The starting design was a nanobody (VHH) modelled against an HTH arsR-type domain-containing protein from Entotheonella.

Target sequence: MKPIVDLIETETLPRYSDAFKALGHPARLQIFFFLVTKGAEGGNVSEIKAHVGIPDSTLSHHLETLRHAQLLHSDKQQQWIYYRVNVEMTNDLVRLLTACC

Starting nanobody: QVQLQESGGGSVQAGGSLKLSCAASGRTSGIIDMGWFRQAPGQDREFVATIVLGFLPVYADSVKGRFTISRDNAKNTGYLQMNSLKPEDTAVYYCAASEDLLLRKPEDADYWGQGTQVTVSS

The two are predicted to dock like this:
Amino acid sequence: MKPIVDLIETETLPRYSDAFKALGHPARLQIFFFLVTKGAEGGNVSEIKAHVGIPDSTLSHHLETLRHAQLLHSDKQQQWIYYRVNVEMTNDLVRLLTACC
Amino acid sequence: QVQLQESGGGSVQAGGSLKLSCAASGRTSGIIDMGWFRQAPGQDREFVATIVLGFLPVYADSVKGRFTISRDNAKNTGYLQMNSLKPEDTAVYYCAASEDLLLRKPEDADYWGQGTQVTVSS
């Protein structure tokens, strides 16, 4: 059995709050869920753009917002930047929302 | 502990359909991903489909367009609708669940059902 996140502590609430604010935008939800389906390999910016269909400058802003909120990791592999879901953060958010149930 | 119980297996002719069910019981609140694997004789278990976060289906290429995964949250039950079945779909089908995101490989599963046989004759 994997460790259960300790009781909700006041020092962790700002981190969770930032994550929920970052997810509170339709385009960022689309990006996030697309990357969830991409699994551990994630996707590069071209793949994300093809899926979401928004301007480059807007997409870059959304990706940085999600990364800053610790919802995504980014990696440079060769000449490509890949984004993938932060699995630990996502697991924590799910457990937080379902702890009552 | 979580218990997974499959049902709905059986024999059909090629082109036929079957619907598998997986009932989850016990302490199911820790489960993040739920899905299906299958094992043909002499082969390793292979990924079939998962319903990520309870609503995002992901399929193996070999079953896309033919199989549909779904979930009934009120019954803690997952379903795999299998249409246009082929003899190569013959296998024991296993329900699997994980307490972590990204159930794609057998080693990702924390819980397994007992398996249900699906036989597709030509």

Residues were numbered sequentially along each chain, not by an antibody scheme. Every structure and every effect on binding came from computation, not from experiment.

The nanobody sat on a mostly helical surface. From CDR2, V52, F55, L56 and V58 covered the target's F33, V36 and T37, while I32 of CDR1 lay against target N91 and V94. In CDR3, E99 and D100 made polar contacts with the target helix bearing N91 and R95, L101 and L102 gathered around target V87, and R104 reached the backbone of target T37. Each mutant was made from, and compared with, the best design so far, called the parent.

## Mutant 1: position 104

The substitution was R to I at position 104, where the arginine had hydrogen-bonded to the backbone of target T37. Predicted binding, mutant versus parent: far worse. No reliable pose emerged. Isoleucine is shorter and its side chain cannot donate a hydrogen bond, so the loss of a long polar reach probably mattered. The parent was kept.

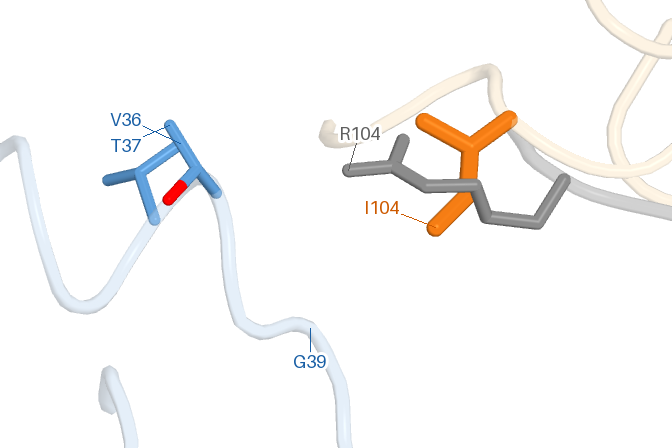
R to I at position 104 near target V36, T37 and G39, with the old side chain gray, the new one orange and target residues blue. The close-ups each come from a single predicted structure, whose polar contacts are dashed; only those that persist from model to model count as bonds in the text.

## Mutant 2: position 33

The substitution was D to E at position 33, a CDR1 residue with no persistent target contact. According to the prediction, the mutant bound better than the parent. E33 made no lasting contact either, but the binder's L53 now rested on target V36. The longer acid may have helped indirectly by adjusting the neighbouring loop. This mutant became the parent.

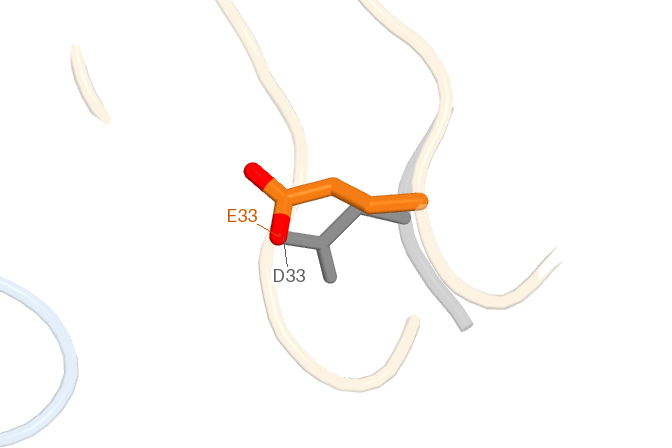
D to E at position 33, with no target residue near enough to draw.

## Mutant 3: positions 100 and 102

D to E at position 100 was paired with L to G at position 102. D100 had formed a hydrogen bond with target N91 and a salt bridge with R95, and L102 had touched target G39 and V87. The predicted effect on binding, judged against the parent, was a reduction, and the pose was uncertain. Glutamate may have misplaced the charge, or glycine may have cost hydrophobic packing. The two could not be separated, and neither was kept.

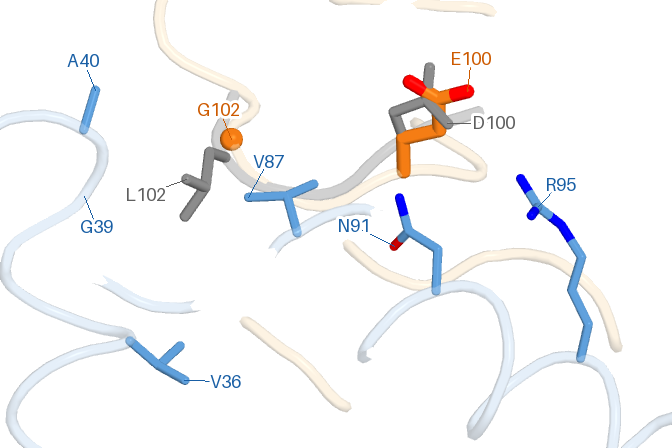
D to E at position 100 and L to G at position 102, near target G39, V87, N91 and R95.

## Mutant 4: position 100

D to P at position 100 replaced the same aspartate, the partner of target N91 and R95. Computed binding against the parent: worse. P100 only grazed target N91. The binder's E99 lost its backbone hydrogen bond to target R95 and L53 left target V36, although S29 gained a hydrogen bond to the backbone of target C101. Proline carries no charge and restricts the backbone, which probably undid the polar network around target R95. D100 stayed.

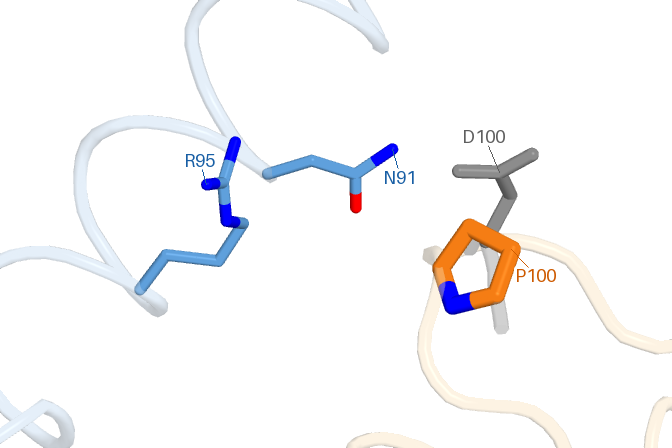
D to P at position 100, beside target N91 and R95.

## Mutant 5: position 101

The substitution was L to F at position 101. The leucine had lain against target T90 and N91, with a backbone hydrogen bond to the latter. The mutant was predicted to bind far worse than the parent, and it could not be placed with confidence. A rigid ring may have been too bulky so close to the target helix. L101 was retained.

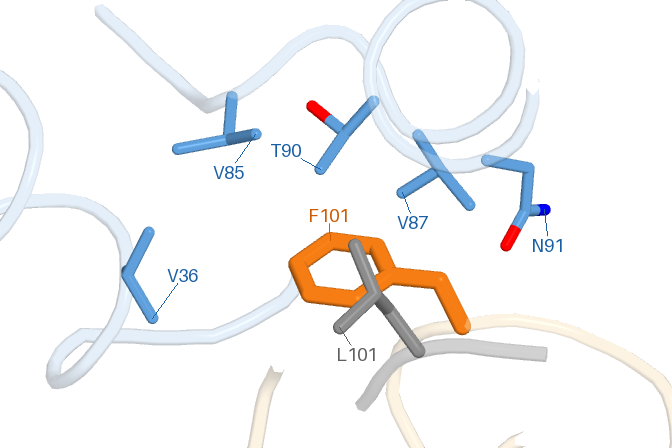
L to F at position 101, among target V36, V85, V87, T90 and N91.

## Mutant 6: position 54

G to S at position 54 altered a CDR2 glycine that had no regular contact with the target. The modelled effect on binding, relative to the parent, was an improvement. S54 also made no regular contact, but other binder residues shifted. L53 traded target F33 and V36 for V94, L101 picked up target V87, L102 picked up target A40, and R104 lost its bond to target T37. Serine may have narrowed the shapes open to the loop, though the contacts gave no direct explanation. S54 was carried forward.

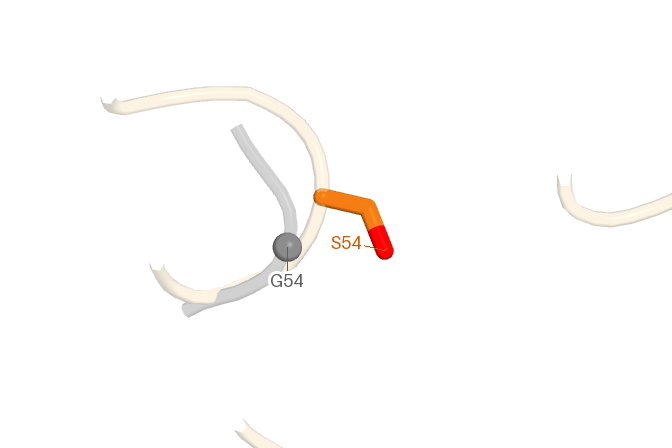
G to S at position 54, with no target residue close enough to show.

## Mutant 7: position 52

The substitution was V to I at position 52, where valine had rested on target V36. Predicted binding, I52 versus parent: worse. Isoleucine touched the same residue, so its extra carbon brought no new partner, and the contacts did not explain the drop. Valine stayed.

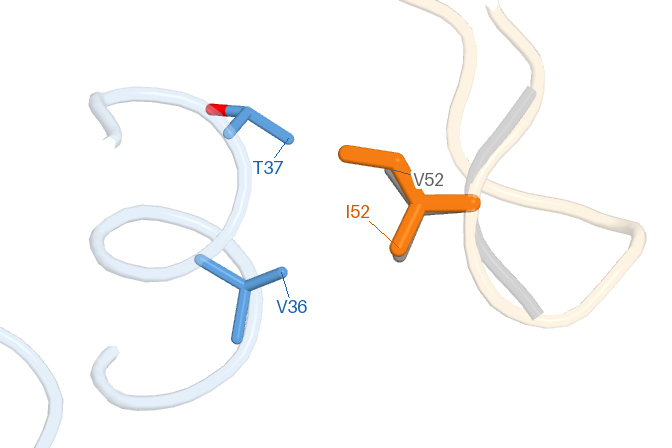
V to I at position 52, beside target V36 and T37.

## Mutant 8: positions 56 and 101

L to D at position 56 came with L to Y at position 101. L56 had spanned target F33, V36 and T37, while L101 had touched target V87 and T90 and made a backbone hydrogen bond to N91. By the prediction, this mutant bound far worse than the parent, with no dependable pose. A charge on a largely nonpolar patch and another ring at position 101 were both plausible causes. Both substitutions were dropped.

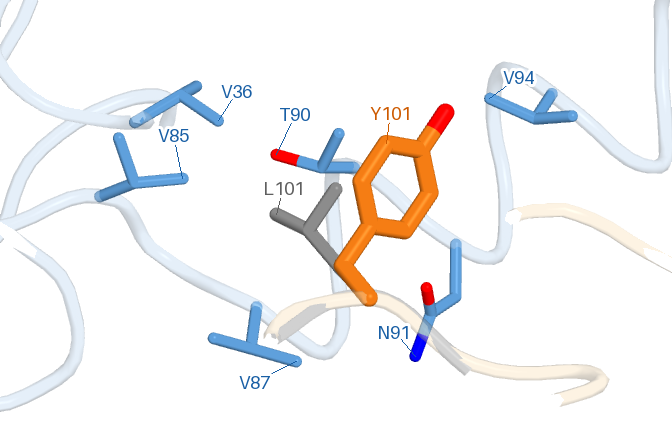
L to Y at position 101, laid onto the earlier design's pose, near target V87, T90, N91 and V94.

## Mutant 9: positions 55 and 101

The substitutions were F to L at position 55 and L to M at position 101. F55 had leaned on target F33, and L101 on target V87 and T90. The computed effect on binding, against the parent, was a large reduction, and the placement was unreliable. Both new side chains were hydrophobic, which suggested that shape mattered at one position or both. The parent stood.

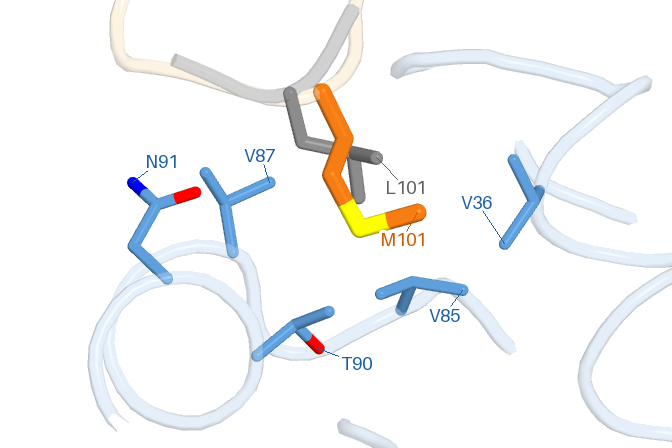
L to M at position 101, near target V36, V85, V87, T90 and N91.

## Mutant 10: positions 55 and 56

F to M at position 55 was combined with L to R at position 56. Both old residues had touched target F33, and L56 had also covered target V36 and T37. Modelled binding against the parent: far worse. No trustworthy complex resulted. The missing ring, the added charge or both may have spoiled the hydrophobic face of CDR2. Neither change was kept.

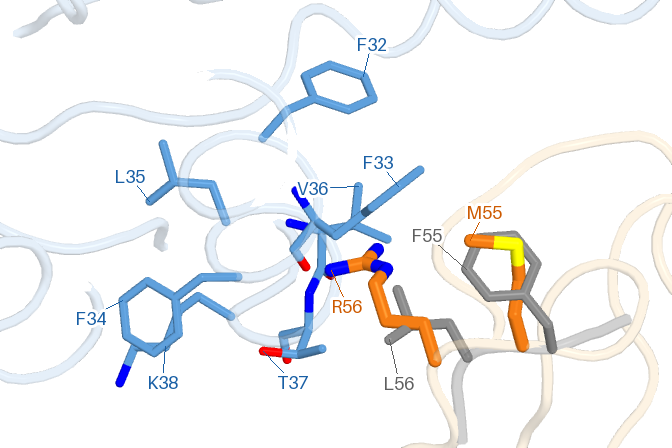
F to M at position 55 and L to R at position 56, laid onto the earlier design's pose, along target F32 to K38.

## Mutant 11: position 55

F to L at position 55 was made alone, replacing the ring that had met target F33. The prediction had this mutant binding far worse than the parent. L55 held no stable contact, and the binder's V52 came off target V36. Leucine probably lacked the reach and flat surface needed here. This substitution could by itself have accounted for mutant 9, leaving the effect of M101 unknown. F55 stayed.

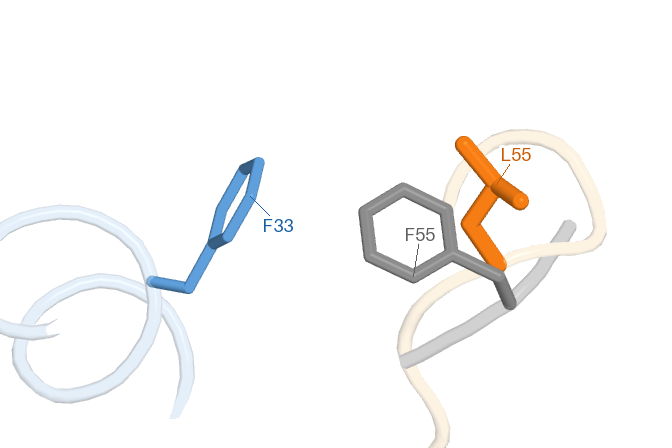
F to L at position 55, beside target F33.

## Mutant 12: positions 56 and 58

L to Y at position 56 was paired with V to E at position 58. L56 had covered target F33, V36 and T37, and V58 had also touched that threonine. The expected effect on binding, judged against the parent, was a large reduction, with no well-defined pose. Tyrosine may have crowded the helix, or glutamate may have buried an unpaired charge. The pair was discarded.

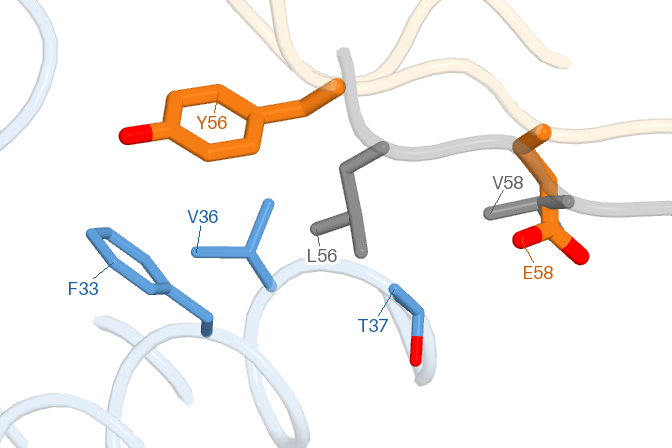
L to Y at position 56 and V to E at position 58, near target F33, V36 and T37.

## Mutant 13: position 104

The substitution was R to N at position 104. In this parent, the arginine had hydrogen-bonded to the backbone of target V36. Predicted binding, N104 versus parent: far worse. The pose was too uncertain to read. Asparagine can donate hydrogen bonds, yet it fared like isoleucine, suggesting that arginine's length or charge was needed. R104 remained.

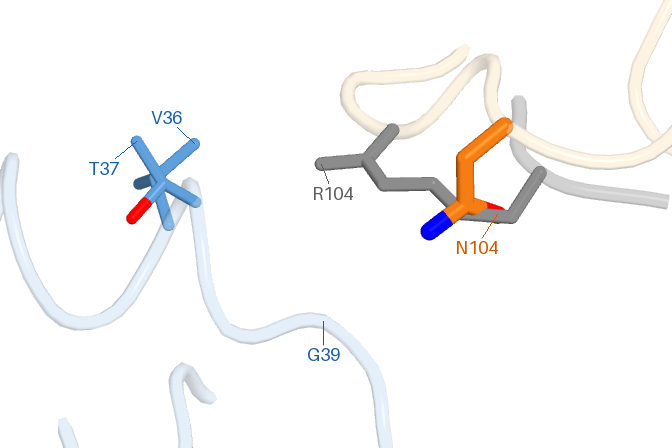
R to N at position 104, near target V36, T37 and G39.

## Mutant 14: positions 100 and 102

D to N at position 100 came with L to D at position 102. D100 had engaged target N91 and R95, and L102 had covered target G39, A40 and V87. According to the computation, the mutant bound far worse than the parent.

N100 kept the hydrogen bond to target N91 but lost the salt bridge. D102 still touched target G39 and bonded to the A40 backbone, but left V87. The binder's L56 also lost target T37, and R104 lost its bond to target V36. The new hydrogen bond apparently could not repay the lost charge pairing and packing, though neither substitution could be blamed alone. Both were dropped.

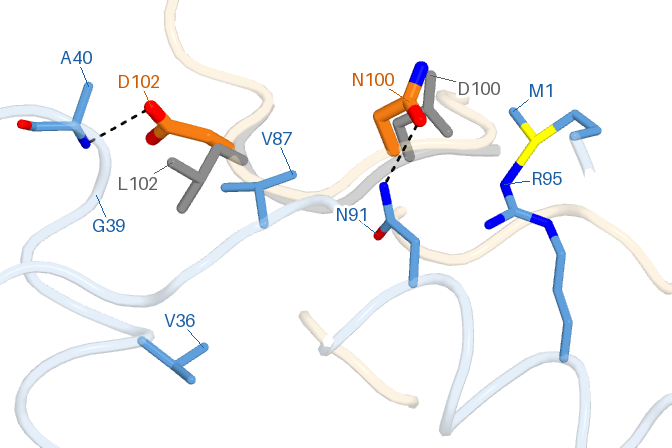
D to N at position 100 and L to D at position 102, near target G39, A40, V87, N91 and R95.

## Mutant 15: positions 53 and 102

The substitutions were L to F at position 53 and L to F at position 102. L53 had touched target V94, and L102 target G39, A40 and V87. The predicted effect on binding, relative to the parent, was an improvement. Both rings kept those partners, while F53 added target F33 and V36 and F102 added target V36. The binder's S29 also gained a hydrogen bond to the backbone of target C101. The larger side chains probably filled spare room around target V36, though their separate shares were unknown. Both entered the parent.

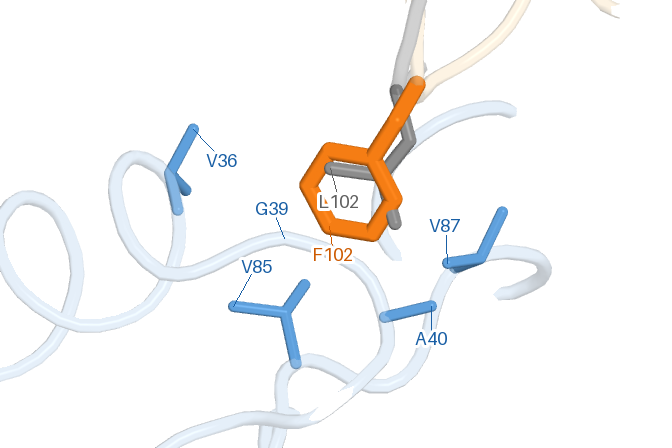
L to F at position 102, among target V36, G39, A40, V85 and V87.

## Mutant 16: position 52

V to I at position 52 was repeated in the new parent, where valine still met target V36. Computed binding against the parent: about equivalent. I52 kept that contact, while the binder's R104 lost its hydrogen bond to the same target residue. Isoleucine again found no new partner, and its earlier cost seemed to depend on the surrounding residues. The parent was unchanged.

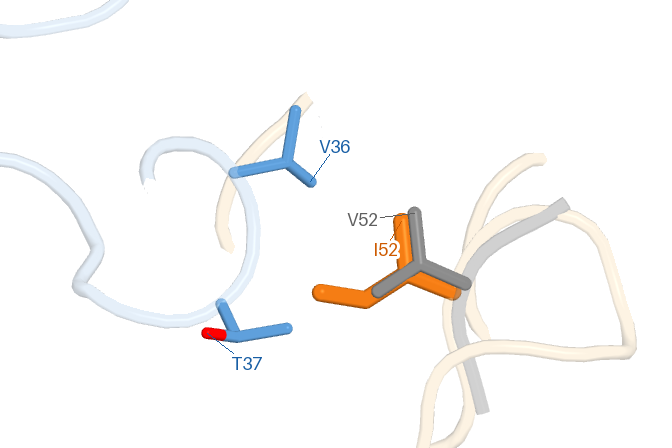
V to I at position 52, next to target V36 and T37.

## Mutant 17: positions 29 and 31

In CDR1, S to I at position 29 was combined with I to L at position 31. S29 had touched target C101 and hydrogen-bonded to its backbone, whereas I31 had no consistent contact. The mutant was predicted to bind better than the parent. I29 gave up the hydrogen bond and lay against target T98 and C101, and L31 still lacked a steady partner. The binder's R27 gained a hydrogen bond to the backbone of target T98, while F53 lost target V94. Added hydrophobic packing was a plausible cause, but an indirect contribution from L31 could not be excluded. Both were kept.

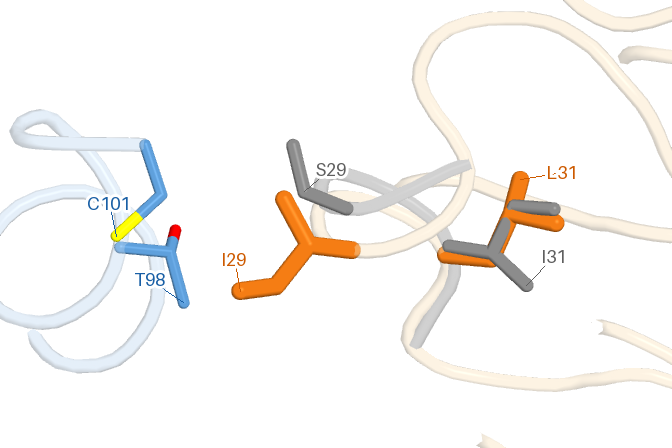
S to I at position 29 and I to L at position 31, near target T98 and C101.

## The resulting design

Mutant 17 was the best design overall. It differed from the start by I29, L31, E33, F53, S54 and F102, and was predicted to bind far better, with a confidently modelled interface.

Final nanobody: QVQLQESGGGSVQAGGSLKLSCAASGRTIGLIEMGWFRQAPGQDREFVATIVFSFLPVYADSVKGRFTISRDNAKNTGYLQMNSLKPEDTAVYYCAASEDLFLRKPEDADYWGQGTQVTVSS

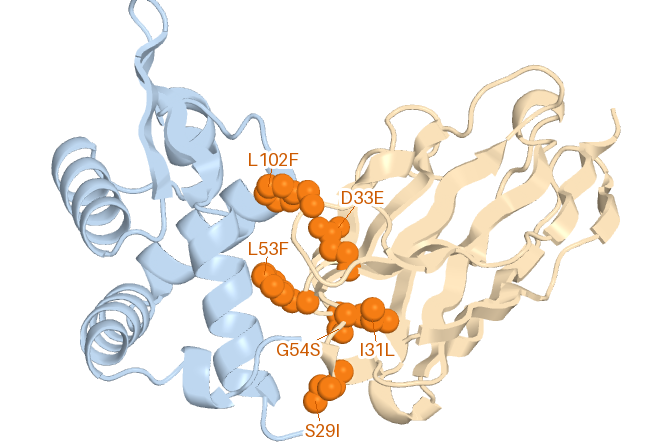
The whole final complex, with the target pale blue, the binder pale orange and side chains that differ from the start as orange spheres.

## What the predictions favored

The predictions favored a close-fitting hydrophobic cover over target F33, V36 and T37, with an aromatic ring at binder position 55, leucine at 56 and valines at 52 and 58. Around target V87, they favored leucine at binder position 101 and a large nonpolar residue at 102, where phenylalanine did well together with F53. The preferred polar anchors were D100, facing target N91 and R95, and the long, positive R104, reaching the target backbone at V36 or T37. In CDR1, the best design set nonpolar I32 against target N91 and V94, and I29 against target T98 and C101, whose backbone R27 hydrogen-bonded. E33 and S54 improved predicted binding without steady contacts of their own.

The changes to avoid were shortening R104, removing the ring of F55 and placing a ring at 101. Every mutant that replaced D100, or put a charge at 56, 58 or 102, was also predicted to bind worse, though most of that evidence came from paired substitutions.